User: The target is a bacterial SCP domain-containing protein.

Target sequence: MGVSLKAIDYGMVAAMALALIAGPGNALADSEATVLLEAHNRYREDVGVPPLAWSPPLAESAQAWAEHLAATNSFAHSAAGGYGENIWKGTAGAYELSDMVDSWGAEKQYFVSDGVFPAVATTGNWRDVGHYTQIIWRQTTEVGCGLASGQGWDVLVCQYTPPGNYIGQPPL

Starting minibinder sequence: QKPEPESKFSFQKGPGEYAKNPIYQKLVALLEILEEMDEDDPEYKKLQKEFMKLAKKAGKIYKKKHQ

The two are predicted to dock like this:
């Protein structure tokens, strides 16, 4: 009765109809995914880089992490490597999805377009631009996001591949 | 009143060809410290200045090598 490989379900019961083992959480509706993708791609179009495509595997991973953060009332990046990650947390029900991405995109006002990460902020503080630089990172081609609510918070997780924000490389 | 939203982003180490470069090693170490540090900590601005100085050096190395 072994667990399916990636799903990492150590106790799958062979006698039952199979439920998803690493099952995705509650994926965003298609309309919500479209809002998030288009919000990202507005910032990318503004700087002349190719648009991102939505990635169902990243969205599945991002949804699981968002659910974990909401359930545990924690706010930290996932441990898994191989993708970039932006996370957002705010009062449940108080924000639209586009507001969340726009909070990251507003960092554009501090961005130094000919810089090399992390020397990419007019303020001298890379924390002021690091969400935006991931959104517009030229080499990044895919994004997937998940949203979960818990304990009075909404938590958005977006994951990116190939990852951006490489120290020593230009975002554009 | 509602609390202000919070956000975090991830970063990646530079390319493997720079992994042994002391400037890149120092950048990664400082970034990891600053990522966990309270921006109101008295040491934050000092470390941030050192970090940004090293970041500019790293940028020059990258641009020279990738013309």
């Amino acid at each position: 009765m072994g667990v399916s490989l990636k799903a990492i379900d150590y106790g799958m019961v062979a006698a039952m109809a199979l439920a998803l083992i690493a099952g995705p959480g509650n994926a965003l509706a298609d309309s919500e995914a479209t809002v998030l993708l288009e919000a990202h791609n507005r910032y990318r179009e503004d700087v002349g880089v190719p648009p991102l495509a939505w990635s169902p595997p990243l969205a599945e991973s991002a949804q699981a992490w968002a659910e974990h953060l909401a359930a545990t009332n924690s706010f930290a990046h996932s441990a898994a490597g191989g993708y970039g990650e932006n996370i957002w947390k705010g009062t449940a029900g108080a924000y639209e999805l586009s507001d969340m991405v726009d909070s990251w995109g507003a960092e554009k006002q501090y961005f130094v377009s000919d810089g090399v990460f992390p020397a990419v902020a007019t303020t001298g503080n890379w924390r002021d631009v690091g969400h935006y630089t991931q959104i517009i990172w030229r080499q990044t081609t895919e994004v997937g996001c998940g949203l979960a609510s818990g304990q009075g918070w909404d938590v958005l997780v977006c994951q990116y591949t190939p990852p951006g924000n490489y120290i020593g490389q230009p975002p554009l | 009143q509602k609390p202000e939203p919070e956000s975090k982003f991830s970063f990646q180490k530079g390319p493997g060809e720079y992994a042994k470069n002391p400037i890149y090693q120092k950048l990664v170490a400082l970034l990891e410290i600053l990522e966990e540090m309270d921006e109101d900590d008295p040491e934050y601005k000092k470390l941030q200045k050192e970090f940004m100085k090293l970041a500019k050096k790293a940028g020059k190395i990258y641009k020279k090598k990738h013309q």

The structures and binding changes for every variant are computed predictions, not measurements.

In the first round, is it correct to say that the binder's Y62W variant outperforms its parent, the starting design?

Model: No, predicted performance is on par, so the parent stays. In the binder's second helix, either ring rests against target Q169 and P170, and the larger one finds no new partner.

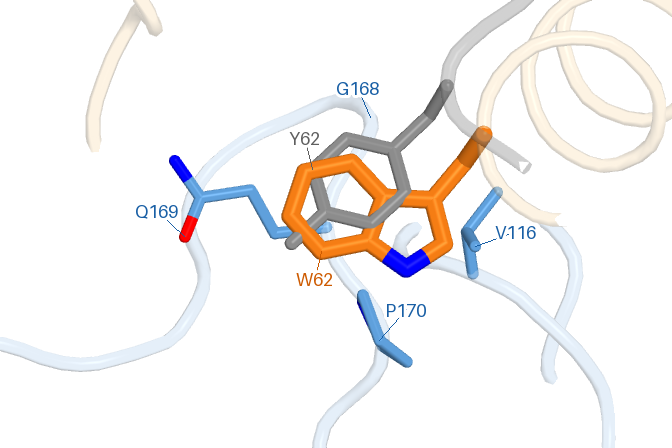
Y62W near target Q169 and P170, with the old side chain gray, the new one orange and target residues blue. In every panel, a dashed line is a polar contact in that particular model; the text follows the consensus of the predictions, so the two can differ.

User: Describe how the variant with S10T and L31M binds compared with the parent.

Model: It is predicted to bind more tightly and becomes the parent. On the binder's strand, T10 keeps the backbone pairing with target E85 and adds packing there, though its hydrogen bond to target H77 goes. In the first helix, M31 reaches target P118 as well as W126 and I167. Either substitution could help by improving the fit.

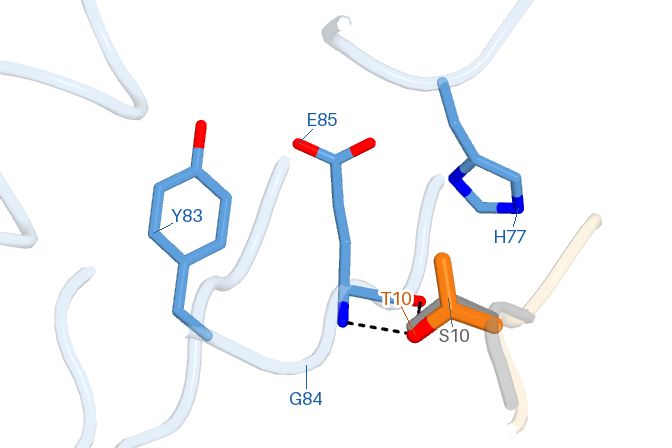
S10T beside target H77, Y83, G84 and E85.

User: Characterise the effect of F9Y, K13R and K63L on binding.

Model: Unfavourable: predicted binding suffers, and the set is dropped. Binder Y9 stays among target W126, R127, G130 and H131, adding contact with F117 and a hydrogen bond to the W126 backbone, while binder L34 loses W126. Binder positions 13 and 63 only graze the target before and after. No single substitution can be blamed from this round.

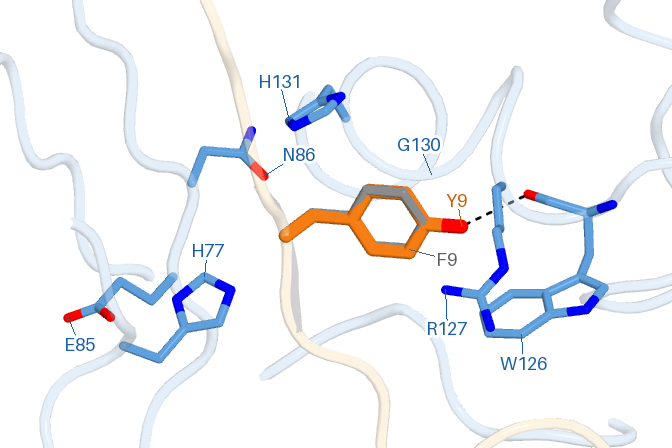
F9Y among target W126, R127, G130 and H131.

User: Do Y24K, A55K and Y62I strengthen or weaken the complex?

Model: They weaken the modelled complex and are discarded. Binder Y24 lies against target I167 and G168, and Y62 against target V116 and G168 through P170; neither replacement holds a lasting contact. Binder K55 trades packing with target A119 for a hydrogen bond to the G124 backbone. Losing aromatic cover over these loops is a plausible cost.

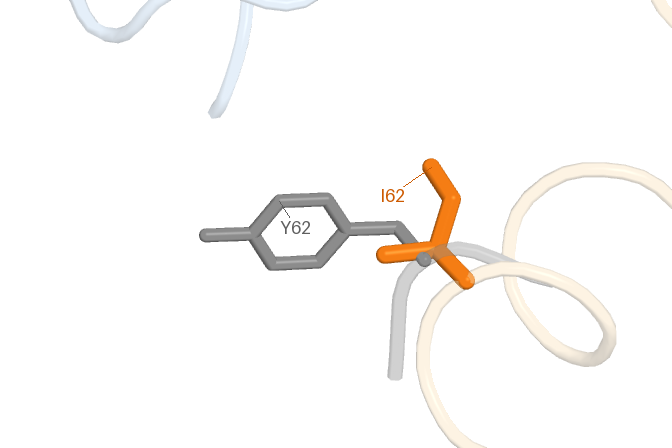
Y62I, with the old binder laid onto the new pose and no target residue near enough to draw.

User: Does the variant with M37Q and K63R outperform the parent?

Model: No, it is predicted to underperform, so the parent stands. Binder position 37 has no stable contact either way, and position 63 just brushes target D114. Binder Y24 loses target I167, but the local contacts do not explain the decline.

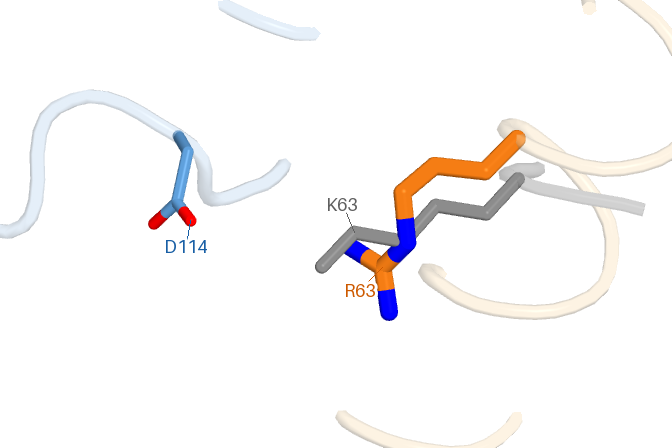
K63R near target D114.

User: How does the variant with L27F, E35D and E39M bind compared with the parent?

Model: It is expected to bind about as well and is not kept. Binder F27 extends from target P118 to V116 and I167. Binder D35 gains packing with target W126 and a salt bridge to R127, while E39M removes an existing bridge to that arginine. Gains and losses may cancel.

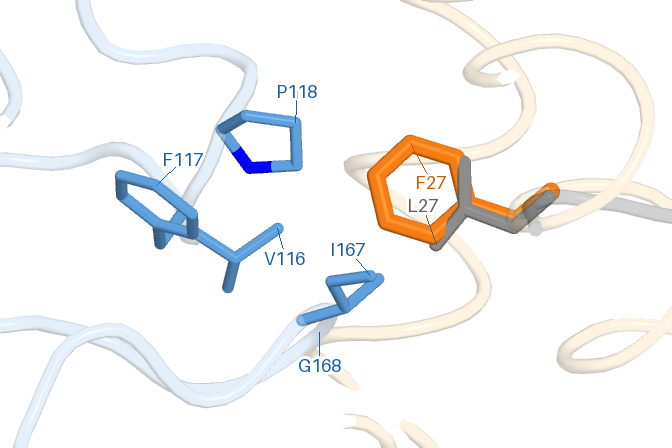
L27F near target V116, P118 and I167, with the old binder laid onto the new pose.

User: Characterise the effect of K8R with T10S.

Model: Neutral: predicted binding is essentially unaltered, and the parent remains. Binder R8 reproduces lysine's contacts with target F75, H77, I87 and H131. Binder S10 gives up packing with target E85 and recovers the backbone hydrogen bond to H77. The strand pairing survives both substitutions.

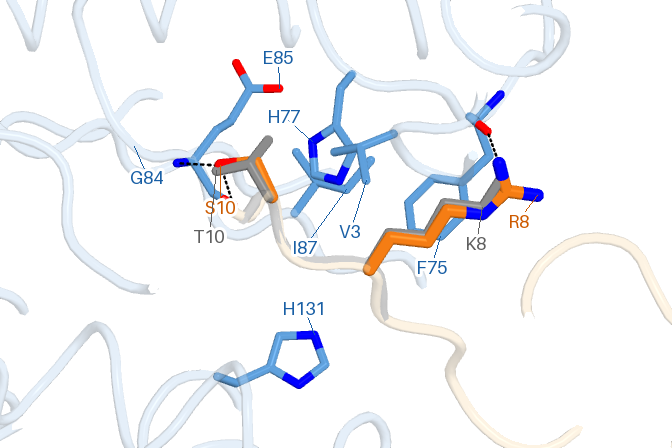
K8R and T10S alongside target F75, H77, E85 and I87.

User: Does F9Y alone strengthen or weaken the complex?

Model: It weakens it in the prediction, so F9 stays. Tyrosine again adds contact with target F117 and a hydrogen bond to the W126 backbone, but binder Y24 loses target I167 and binder Y44 loses its bond to target N125. Accommodating a hydroxyl in this pocket may cost more than the new bond returns.

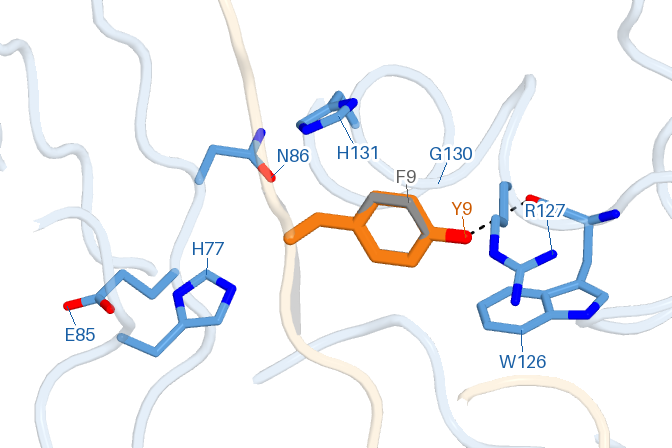
F9Y with target H77, W126, R127 and H131.

User: Is it correct that the K8S variant outperforms the parent?

Model: No, it is computed to underperform and is set aside. Binder S8 keeps the backbone pairing with target I87 but swaps a hydrogen bond to the target's F75 backbone for one to H77. Binder T10 also loses packing with target E85, and binder Y44 its bond to target N125; these indirect losses may matter.

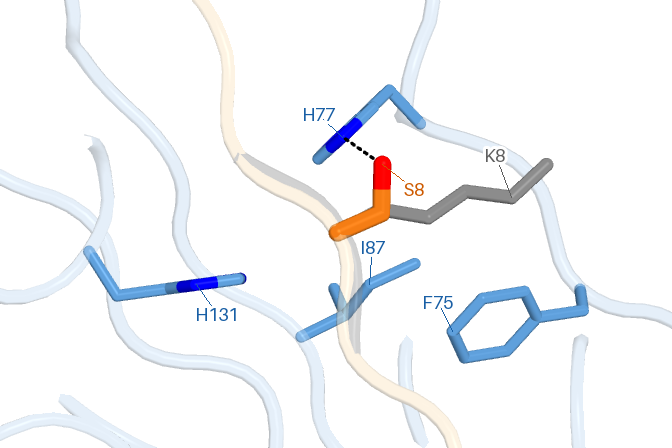
K8S beside target F75, H77, I87 and H131.

User: Describe how the G14P variant binds relative to the parent.

Model: It binds more tightly in the prediction and is the new parent. In the loop after the binder's strand, glycine only skims target Y166 and I167, whereas proline settles against I167. Binder K63 also gains a hydrogen bond to the backbone of target D114. Proline probably adds nonpolar contact while stiffening the loop.

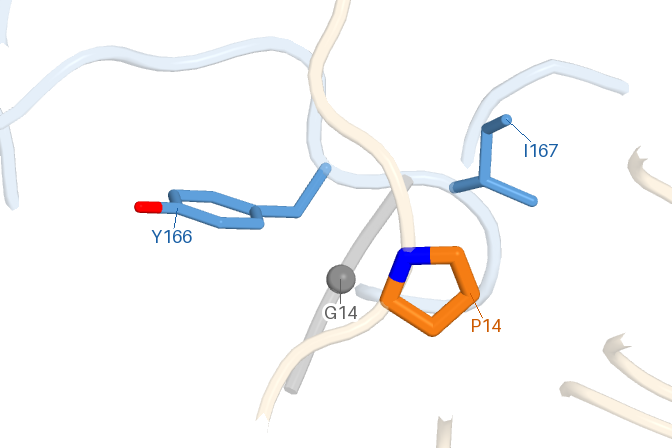
G14P next to target Y166 and I167.

User: What is the effect of L27W, Q48L and G59I?

Model: Unfavourable: modelled binding suffers, and none is retained. Binder W27 adds target P118, and I59 meets target V116 and A119. However, binder L48 cannot make glutamine's hydrogen bond to the target's G124 backbone, and binder M52 and A55 lose target A119. The extra bulk may displace the second helix.

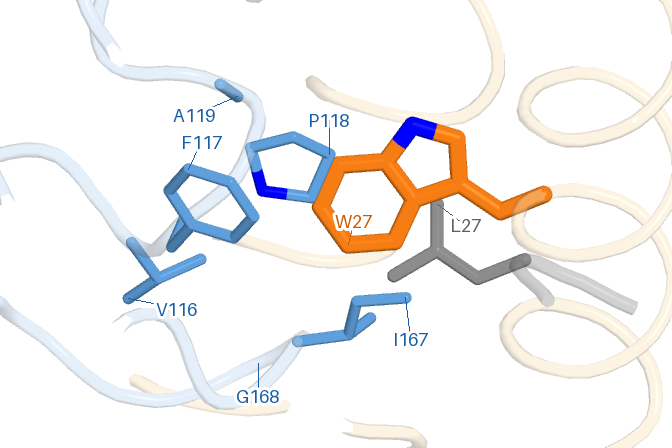
L27W near target V116, P118, A119 and I167.

User: Does F9N strengthen or weaken the complex?

Model: It is predicted to weaken it, so the parent holds. Binder N9 forms hydrogen bonds with target H131 but loses F117 and R127, and binder L34 lets go of target W126 and R127. Together with F9Y, this suggests that the pocket prefers a nonpolar ring to extra hydrogen bonds.

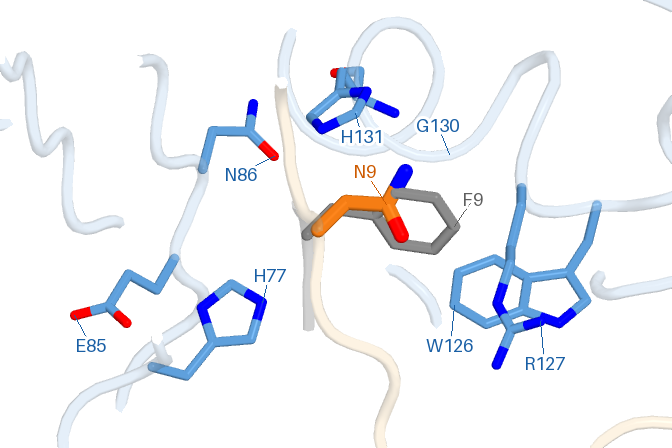
F9N among target W126, R127, G130 and H131.

User: Does the variant with P5Q, Y24L and M31I outperform the parent?

Model: No, it is predicted to be on par and is not adopted. Binder Q5 stays against target W88 and Y95 and adds a hydrogen bond to W88, while binder E4 pairs with target T91. Possibly offsetting this, binder L24 scarcely reaches target G168, and binder I31 lacks methionine's contact with target F117.

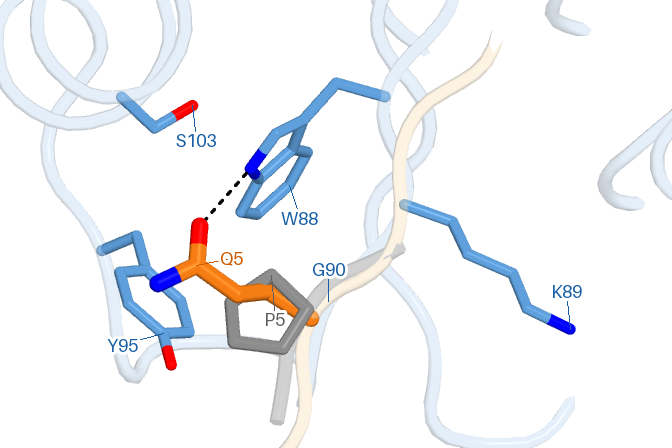
P5Q beside target W88, K89 and Y95.

User: Describe how K8S binds on the current parent, which carries P14.

Model: It is expected to bind much as the parent does, so K8 stays. Serine again exchanges the hydrogen bond to target F75 for one to H77, this time with no losses elsewhere. Its effect seems to depend on the surrounding design.

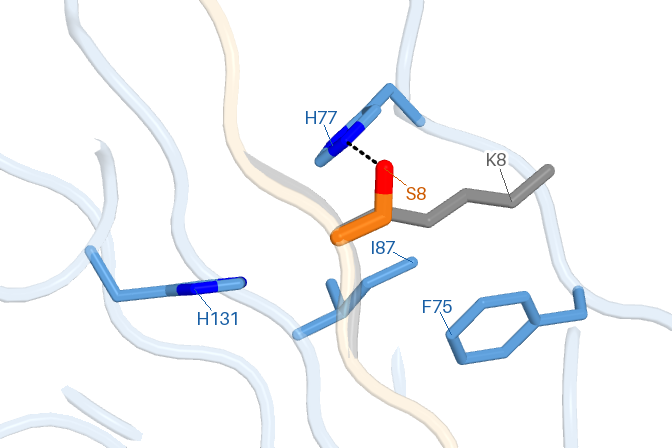
K8S with target F75, H77, I87 and H131.

User: Characterise the effect of S7R with Y62W.

Model: Neutral: computed binding is about the same, and the parent is unchanged. Binder R7 replaces a hydrogen bond to target W104 with packing against W88 and W104, a bond to the S103 backbone and a salt bridge to E107. Binder W62 adds target G168. The cost of ordering and desolvating arginine may absorb these gains.

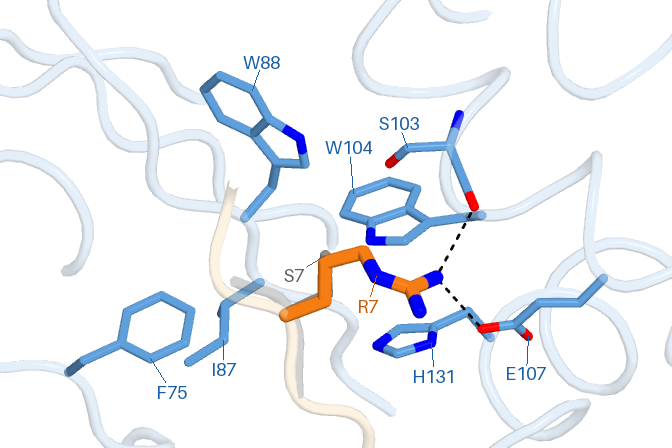
S7R among target W88, S103, W104 and E107.

User: Do K8S, E35D and Q48N strengthen or weaken the complex?

Model: They strengthen the predicted complex, and all enter the parent. Binder E35 offers only a backbone hydrogen bond to target R127, whereas the shorter D35 forms a salt bridge with it and lies against W126. Binder N48 keeps the bond to the target's G124 backbone, and binder S8 again bonds to target H77. D35 is a plausible contributor, now with binder E39 retained, but no variant isolates it.

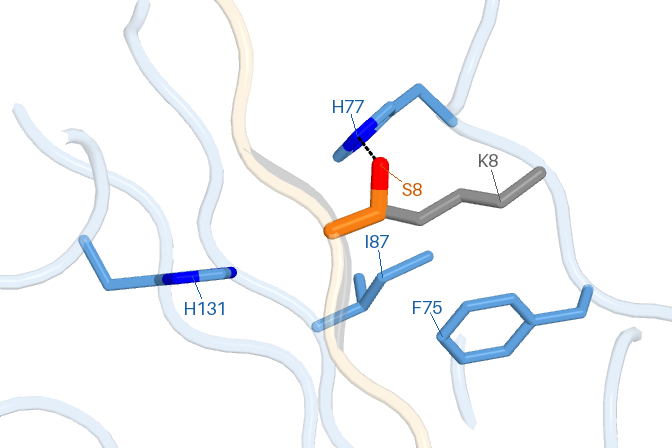
K8S near target F75, H77, I87 and H131.

User: Is it correct that the variant with F11I and M31L outperforms the parent?

Model: Yes, it is predicted to outperform it, and both substitutions carry forward. In the binder's loop, I11 keeps target F117 and I167 and trades target N165 for target I8, while binder Q12 picks up packing with N165. Binder L31, the starting residue, retains target P118, W126 and I167 but loses F117. Branched aliphatic side chains may fit this hydrophobic patch better together, though their contributions cannot be separated.

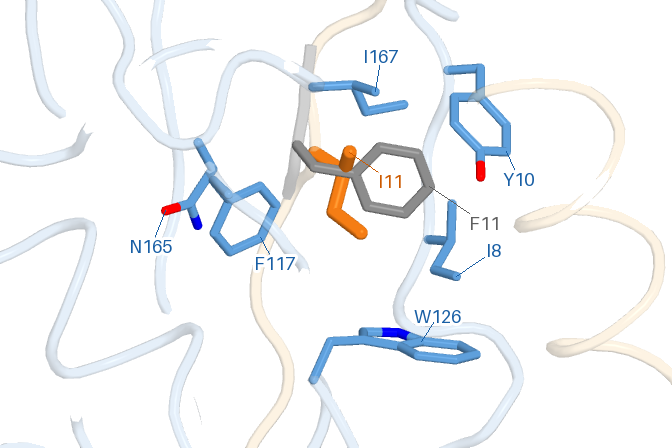
F11I among target I8, F117, N165 and I167.

User: Which design is best overall?

Model: That latest parent, which carries K8S, S10T, F11I, G14P, E35D and Q48N. It is predicted to bind far better than the start, with a confidently modelled interface.

Final sequence: QKPEPESSFTIQKPPGEYAKNPIYQKLVALLEILDEMDEDDPEYKKLNKEFMKLAKKAGKIYKKKHQ

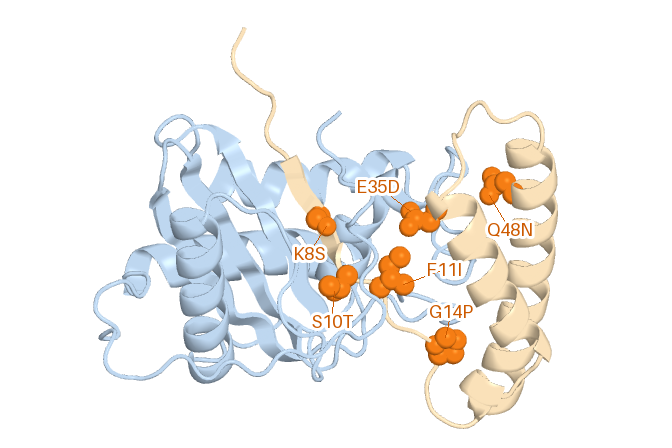
The final complex, with the target pale blue, the binder pale orange and side chains that differ from the start as orange spheres.

User: What does this target want from a binder?

Model: The predictions favour a binder strand whose positions 6, 8 and 10 pair with the backbone of target K89, I87 and E85, followed by binder Q12 pairing with target N165 and I167. Binder position 9 does best with phenylalanine, seated among target W126, R127, G130 and H131. Position 10 accepts threonine or serine, and position 8 takes lysine, arginine or, depending on context, serine.

Around target F117, P118, W126 and I167, they favour nonpolar binder residues: I11, P14, L27 and L31. Only P14 shows its benefit as a lone substitution. The best design also presents acidic D35 and E39 to target R127, an amide at position 48 to the target's G124 backbone, and aromatic rings at 24 and 62 to target G168 through P170.

The predictions argue against polar groups at binder position 9. Less certainly, since the substitutions come in groups, they also disfavour removing the rings at 24 and 62 together, or crowding the helices near target A119 while giving up the amide at binder position 48. Extra contacts alone do not reliably improve predicted binding.